Minibinder variants against the fibrinogen C-terminal domain of contactin-associated protein-like 2

The binder covered a surface of strands and neighbouring loops on the fibrinogen C-terminal domain of human contactin-associated protein-like 2. Aromatic rings and a methionine lay there among lysines, serines and other polar residues. The binder, 64 residues long, rested on this face with two helices. All structures and outcomes below were computed predictions, and none was tested by experiment.

Target sequence: NSIYEPSCEAYKHLGQTSNYYWIDPDGSGPLGPLKVYCNMTEDKVWTIVSHDLQMQTPVVGYNPEKYSVTQLVYSASMDQISAITDSAEYCEQYVSYFCKMSRLLNTPDGSPYTWWVGKANEKHYYWGGSGPGIQKCACGIERNCTDPKYYCNCDADYKQWRKDAGFLSYKDHLPVSQVVVGDTDRQGSEAKLSVGPLRCQGDRNYW

Starting binder: MTVEELRQFEREATRRFRRLAARYDAAVAAGSDGDEIQDAFDRLFSALQDVEAAWDEGFRRQNQ

Predicted complex (target, then binder):
């Protein structure tokens, strides 16, 4: 078995403070240990798993055969990350889409332009601030999009920069492994994508 | 840079990003002219790049 603790919570119970730690969530199983950042506040312990995505502008593409595909490579395997998300009480991941003449989620007939791929390699058609099955962005949920007839600021297709950002927080779909963008092929269209690290709070094995 | 210094930088960059995001949203809601919106966007985007720089350094440390 591993000489490493199974979680950030375990390290905190041993009296440790915020730092990088090796954890071994399956102990005797086939998953090796992984290095995480443990953020230990007075009342919460967060496990942070990072990925390689730096600021990227989606490539201007054409029709479905040339979607802009952004792949995220994490510092741990998907199986290791699943062990973390399975044991956590809550996980979140920040996503941001800055857009100029680039629509994000909703065509006029309701089909999505963009999706992200999660833990199970399935497409998801909701943005940060929304949830499974709700094809909206945060402003659509809060009912404060600049143009109230849209569910995402980017869907209004303005020639000025707009943004849709928020947390994805349905842990069974996390982490984000890909973002596929389909509306960057028109003249003058531009978009910038940002995805934060996976952040998981709690350890169900300690409660 | 120490782990503590990196996390302090990240917290400060995140705070600046949130403040500039609120200012950007307010400018759009007020119907400000295109130049004012573009200026607010540029500042917001720059703040996001600082947050992402902290995230990227975290990734490097996690792989070292």
């Amino acid at each position: 078995n591993s000489i490493y603790e199974p979680s950030c919570e375990a390290y905190k119970h041993l009296g440790q403070t915020s730092n990088y730690y090796w954890i071994d969530p399956d102990g005797s199983g086939p998953l090796g240990p992984l290095k995480v950042y443990c953020n230990m506040t007075e009342d919460k312990v967060w496990t942070i798993v990072s990925h390689d995505l730096q600021m990227q502008t989606p490539v201007v593409g054409y029709n479905p055969e040339k979607y802009s595909v952004t792949q995220l490579v994490y510092s741990a395997s998907m199986d290791q990350i699943s062990a973390i998300t399975d044991s956590a009480e809550y996980c979140e991941q920040y996503v941001s889409y800055f857009c100029k003449m680039s629509r994000l989620l909703n065509t006029p007939d309701g089909s999505p332009y963009t999706w992200w791929v999660g833990k199970a390699n399935e497409k998801h058609y909701y943005w940060g601030g929304s949830g499974p099955g709700i094809q909206k962005c945060a402003c659509g949920i809060e009912r404060n999009c600049t143009d109230p007839k849209y569910y995402c600021n980017c869907d209004a297709d303005y020639k000025q920069w707009r943004k849709d950002a928020g947390f994805l927080s349905y842990k069974d779909h996390l982490p984000v492994s890909q973002v596929v963008v389909g509306d960057t092929d028109r003249q003058g269209s531009e978009a910038k994508l940002s995805v934060g690290p996976l952040r998981c709070q709690g350890d169900r094995n300690y409660w | 840079m120490t782990v503590e210094e990196l996390r302090q930088f990240e917290r400060e960059a995140t705070r600046r990003f949130r403040r500039l995001a609120a200012r950007y949203d307010a400018a759009v809601a007020a119907g400000s002219d295109g130049d004012e919106i573009q200026d607010a966007f540029d500042r917001l985007f720059s703040a996001l790049q600082d947050v992402e720089a902290a995230w990227d350094e975290g990734f490097r440390r996690q792989n070292q």

Each trial was made on the current lead, initially the starting binder, and compared with it. All substitutions were in the binder.

Trial 1. V3N replaced a helix 1 valine that lay against target Y20 and Y37. With this substitution, the complex was predicted to be about as stable as before. The asparagine stayed against Y20 and hydrogen-bonded to target N19 but left Y37, probably an even trade. The lead kept V3.

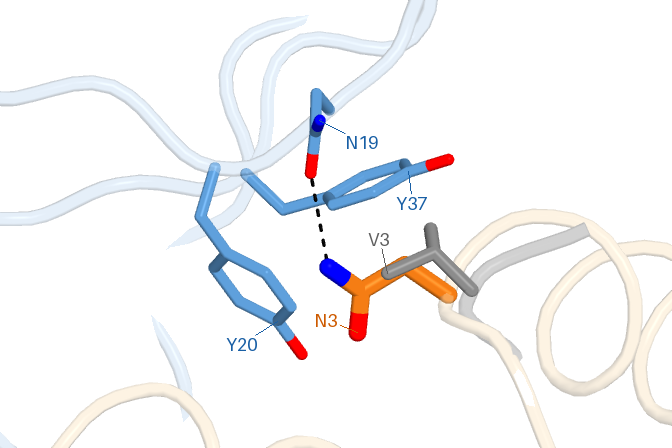
V3N beside target N19, Y20 and Y37, with the old side chain gray, the new one orange and target residues blue. These views use one predicted model apiece and draw its polar contacts as dashes; the discussion ignores those that don't recur across predictions.

Trial 2. I37S/Q49F changed helix 2, where I37 grazed target Q160 and R162, and Q49 rested on target M55. With both substitutions, the modelled binder held the target about as firmly. S37 had no lasting contact, and F49 still lay on M55. The ring apparently added little over glutamine, although the two effects could have cancelled. Neither was kept.

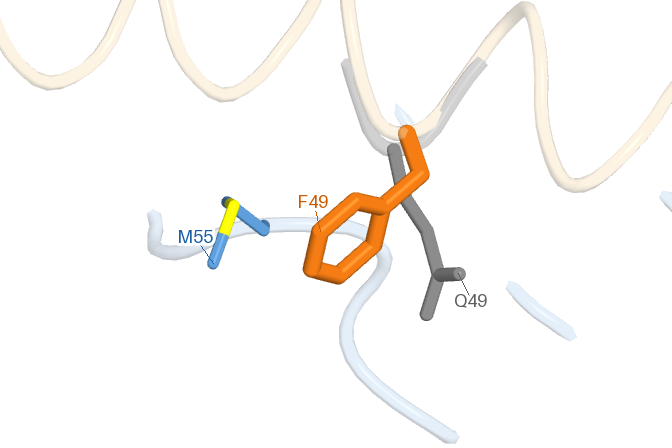
Q49F beside target M55.

Trial 3. W55R replaced the helix 2 tryptophan that covered target V195, G196 and P197. The variant was predicted to bind far more weakly than the current lead and was dropped. It could not be placed reliably on the target. A flexible, charged side chain was presumably a poor substitute for a broad ring lying over glycine and proline.

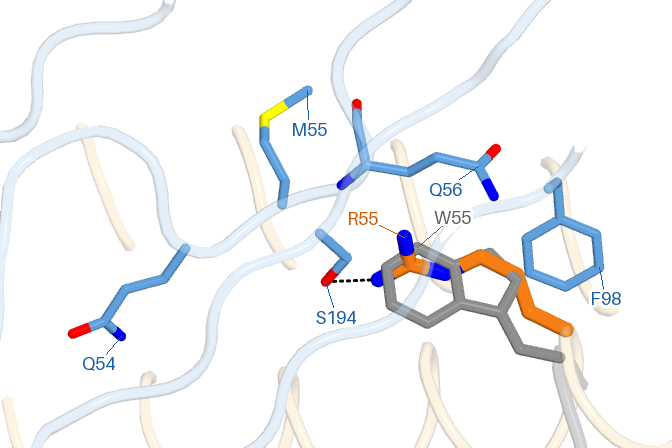
W55R, with the old binder laid onto the new pose, near target Q54, M55, Q56, F98 and S194.

Trial 4. W55F put a smaller aromatic residue in place of the same tryptophan over target V195, G196 and P197. Against the current lead, this was predicted to leave a far poorer binder. Its position on the target was again uncertain. Aromatic character alone seemed insufficient, suggesting that the site needed the size and shape of the indole. W55 stayed.

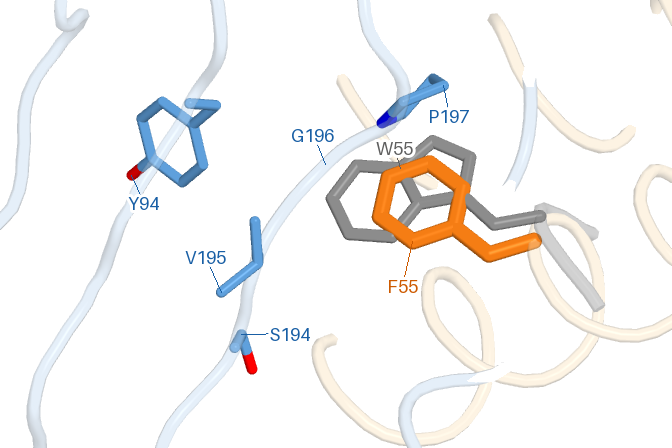
W55F with target Y94, S194, V195, G196 and P197.

Trial 5. F45Y/E52F altered the middle of helix 2. F45 had nestled against target M55, F98 and K192, while E52 had touched M55 and hydrogen-bonded to target S194. The binder bearing both was computed to stick far worse than the current lead and was discarded. No dependable binding geometry emerged. Burying a hydroxyl or replacing a hydrogen-bond partner with a bulky ring could each have been costly, but the trial did not separate them.

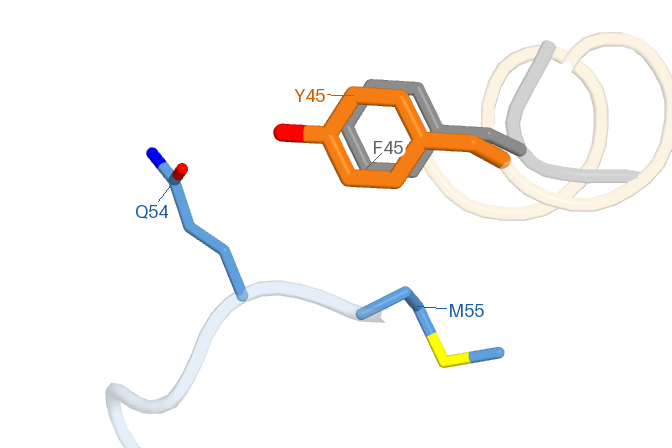
F45Y, with the old binder laid onto the new pose, near target Q54 and M55.

Trial 6. D56L altered a helix 2 aspartate that only brushed target Q54. The binder's predicted grip was thereby tightened, and this variant became the current lead. The leucine settled against target loop residues D52 and Q54, and nearby binder F59 reached target Y74. Leucine probably helped by covering more of the loop and by removing a negative charge near the target's aspartate.

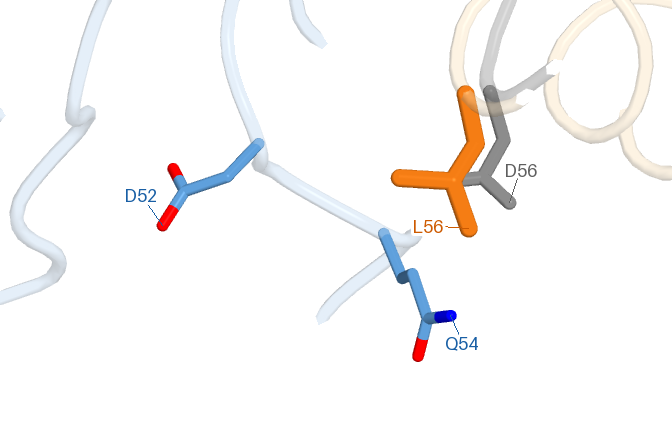
D56L beside target D52 and Q54.

Trial 7. R7L replaced a helix 1 arginine that hydrogen-bonded to target Y20 and leaned on target Y37. Once the binder acquired it, the computed complex was about as stable as before. Leucine kept the Y37 contact without the hydrogen bond, which suggested that the bond contributed little. The lead retained R7.

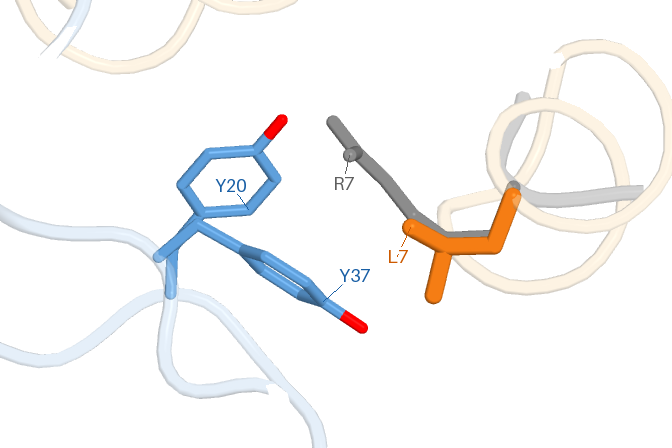
R7L beside target Y20 and Y37.

Trial 8. Q64W changed the binder's C-terminal residue, whose backbone hydrogen-bonded to target K35. With Q64W, the modelled binder held the target slightly less firmly, so Q64 stayed. Tryptophan made the same backbone bond, but its ring found no partner. Binder L56, F59 and Q62 lost some packing, though the same losses had been tolerated in trial 7, so the contacts did not clearly explain the dip.

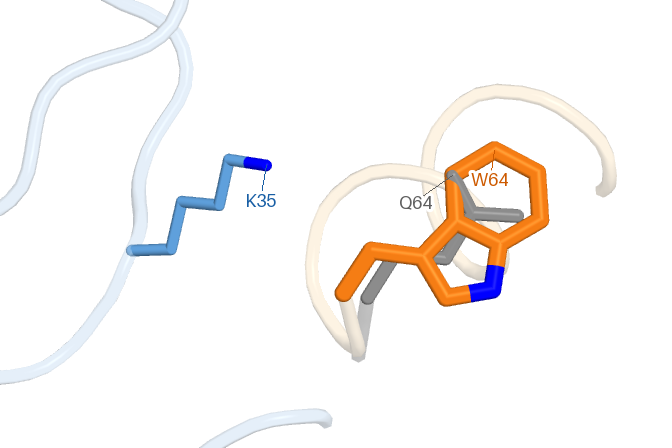
Q64W beside target K35.

Trial 9. R7F again replaced the arginine that met target Y20 and Y37. The variant's expected binding was on par with the current lead's. Phenylalanine lay against target Y37 and N39 and gave up the bond to Y20. As with leucine, covering Y37 seemed to be enough. The substitution was not carried forward.

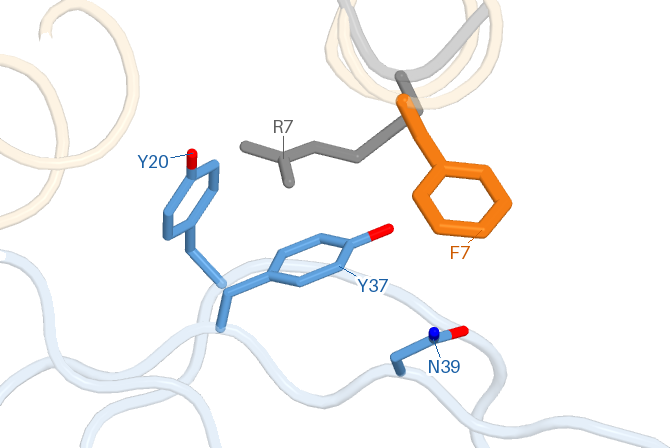
R7F with target Y20, Y37 and N39.

Trial 10. R7F/E52Q combined that substitution with an amide in place of the glutamate that touched target M55 and S194. Against the current lead, the pair was predicted to leave binding essentially unchanged, and it was not kept. F7 made the same contacts as before. Q52 preserved both of the glutamate's contacts and added a hydrogen bond to the backbone of target L53, so the negative charge appeared dispensable.

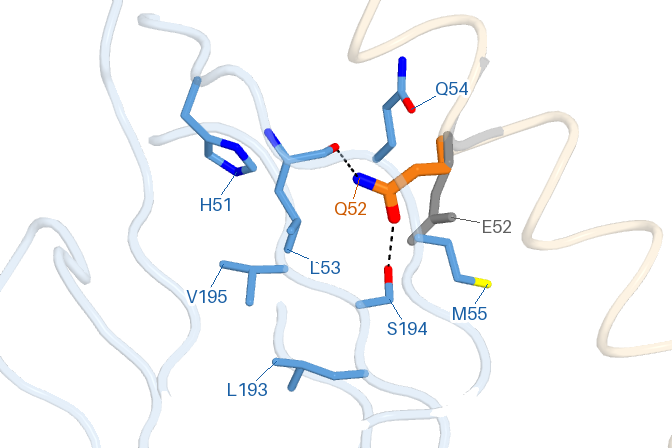
E52Q among target residues including L53, M55 and S194.

Trial 11. F59H replaced a helix 2 ring set among target S50, H51, D52, Y74 and S75. The binder bearing it was computed to stick about as well as the current lead. Histidine kept these neighbours and hydrogen-bonded to the backbone of S50, which perhaps just repaid the cost of burying a more polar ring. F59 stayed.

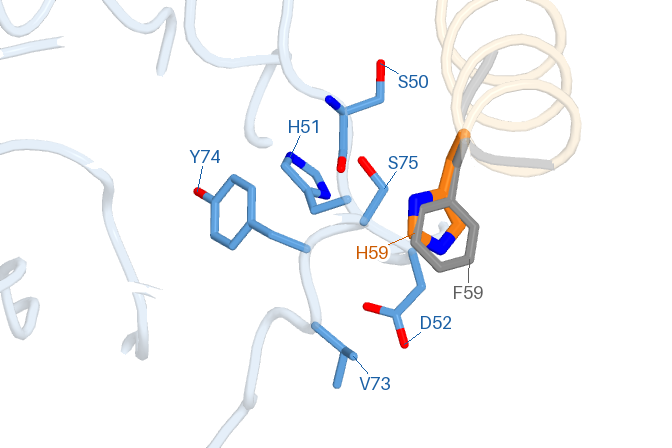
F59H among target S50, H51, D52, V73, Y74 and S75.

Trial 12. A21D altered a helix 1 alanine that had no persistent contact with the target. The modelled grip tightened, and the variant, also carrying D56L, became the current lead. D21 formed a salt bridge with target K163, which had paired with binder D25 from the start. A second carboxylate likely complemented this positively charged patch.

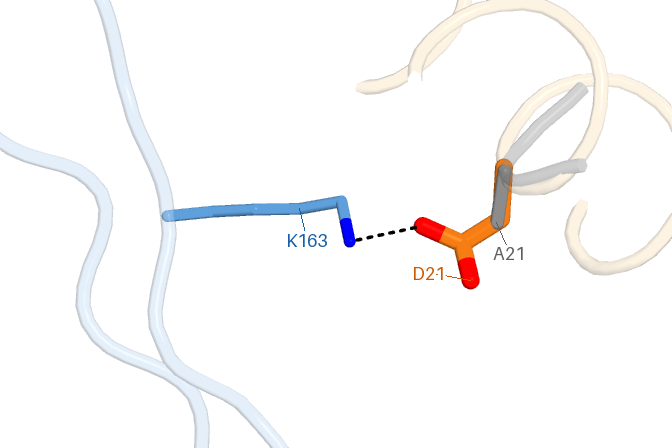
A21D beside target K163.

Trial 13. D21Q/G58M replaced the aspartate paired with target K163 and a helix 2 glycine that skimmed target Y20 and S50. With both in place, the complex was predicted to be less stable, and the lead stood. Q21 hydrogen-bonded to target Y94 and K163. M58 reached target Y37 and I48, and its backbone bonded to Y20. The lost salt bridge, crowding at position 58, or both may have outweighed these additions.

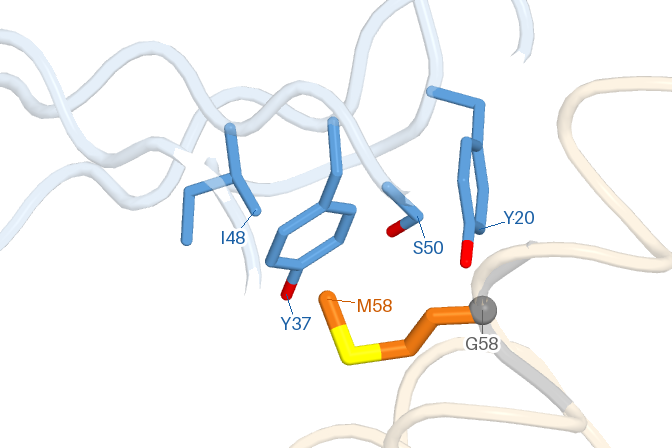
G58M with target Y20, Y37, I48 and S50.

Trial 14. Q38Y/G58F changed the same glycine and a helix 2 glutamine in light contact with target K100 and W161. With this pair, the modelled binder held the target less firmly, and neither was kept. Y38 found no steady partner, while F58 lay on target Y37 and bonded through its backbone to target Y20. Bulk at position 58 was again a plausible cause, but it was never tested alone.

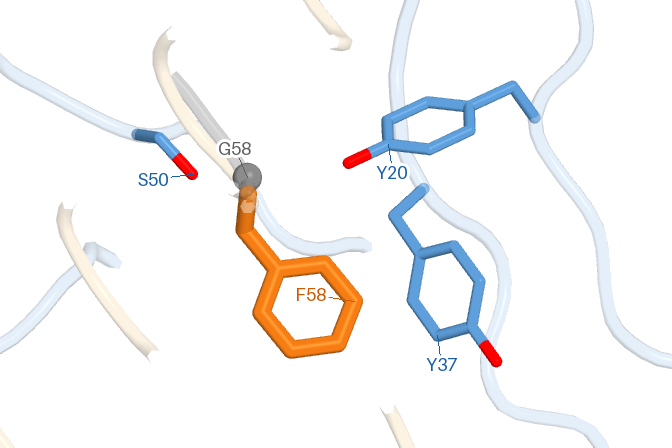
G58F with target Y20, Y37 and S50.

Trial 15. Y24F/L44M changed one residue in each helix. Both had touched target K163, and Y24 had also hydrogen-bonded to the backbone of target W161. The variant showed slightly stronger predicted binding and became the current lead. F24 rested on target W161 and R162, and M44 on target F98. Binder Q38 gained a hydrogen bond to target K100, and binder W55 reached target Y94. Better nonpolar fit may have outweighed the lost hydroxyl, though neither substitution could be credited alone.

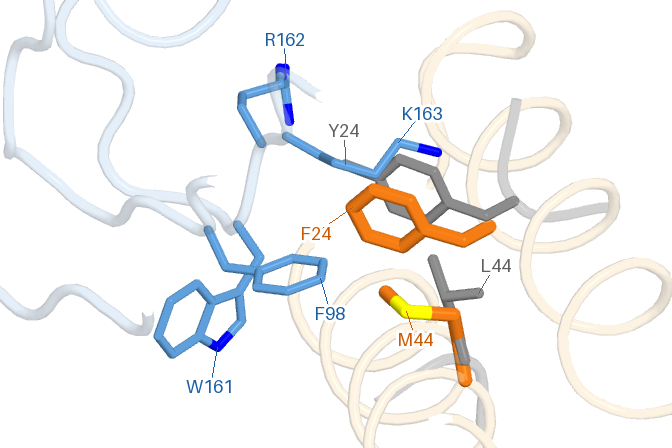
Y24F/L44M with target F98, W161, R162 and K163.

The best design carried A21D/Y24F/L44M/D56L. It was predicted to bind far better than the starting binder, with a confidently modelled interface.

Final binder: MTVEELRQFEREATRRFRRLDARFDAAVAAGSDGDEIQDAFDRMFSALQDVEAAWLEGFRRQNQ

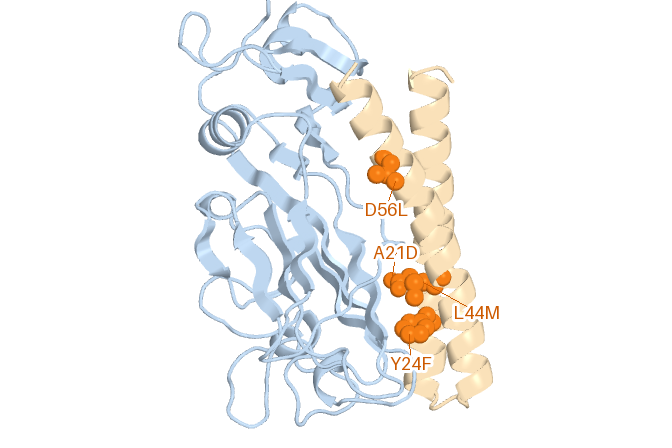
The final complex, with the target pale blue, the binder pale orange and the side chains of A21D/Y24F/L44M/D56L as orange spheres.

Overall, the predictions favored a largely nonpolar face on helix 2. Its clearest requirement was tryptophan at binder position 55, over target V195, G196 and P197. Binder F41, M44, F45 and L48 covered the patch around target F98 and M55, and leucine suited position 56, beside target D52, better than aspartate. On helix 1, the favored arrangement placed acidic residues at 21 and 25 against target K163, with phenylalanine at 24. Position 52 accepted glutamate or glutamine, position 59 accepted phenylalanine or histidine, and positions 3 and 7 tolerated the changes tried.

The predictions argued strongly against replacing W55 and mildly against a C-terminal tryptophan. On the evidence of paired substitutions only, they also disfavored F45Y with E52F, and large side chains at position 58, even where these added contacts.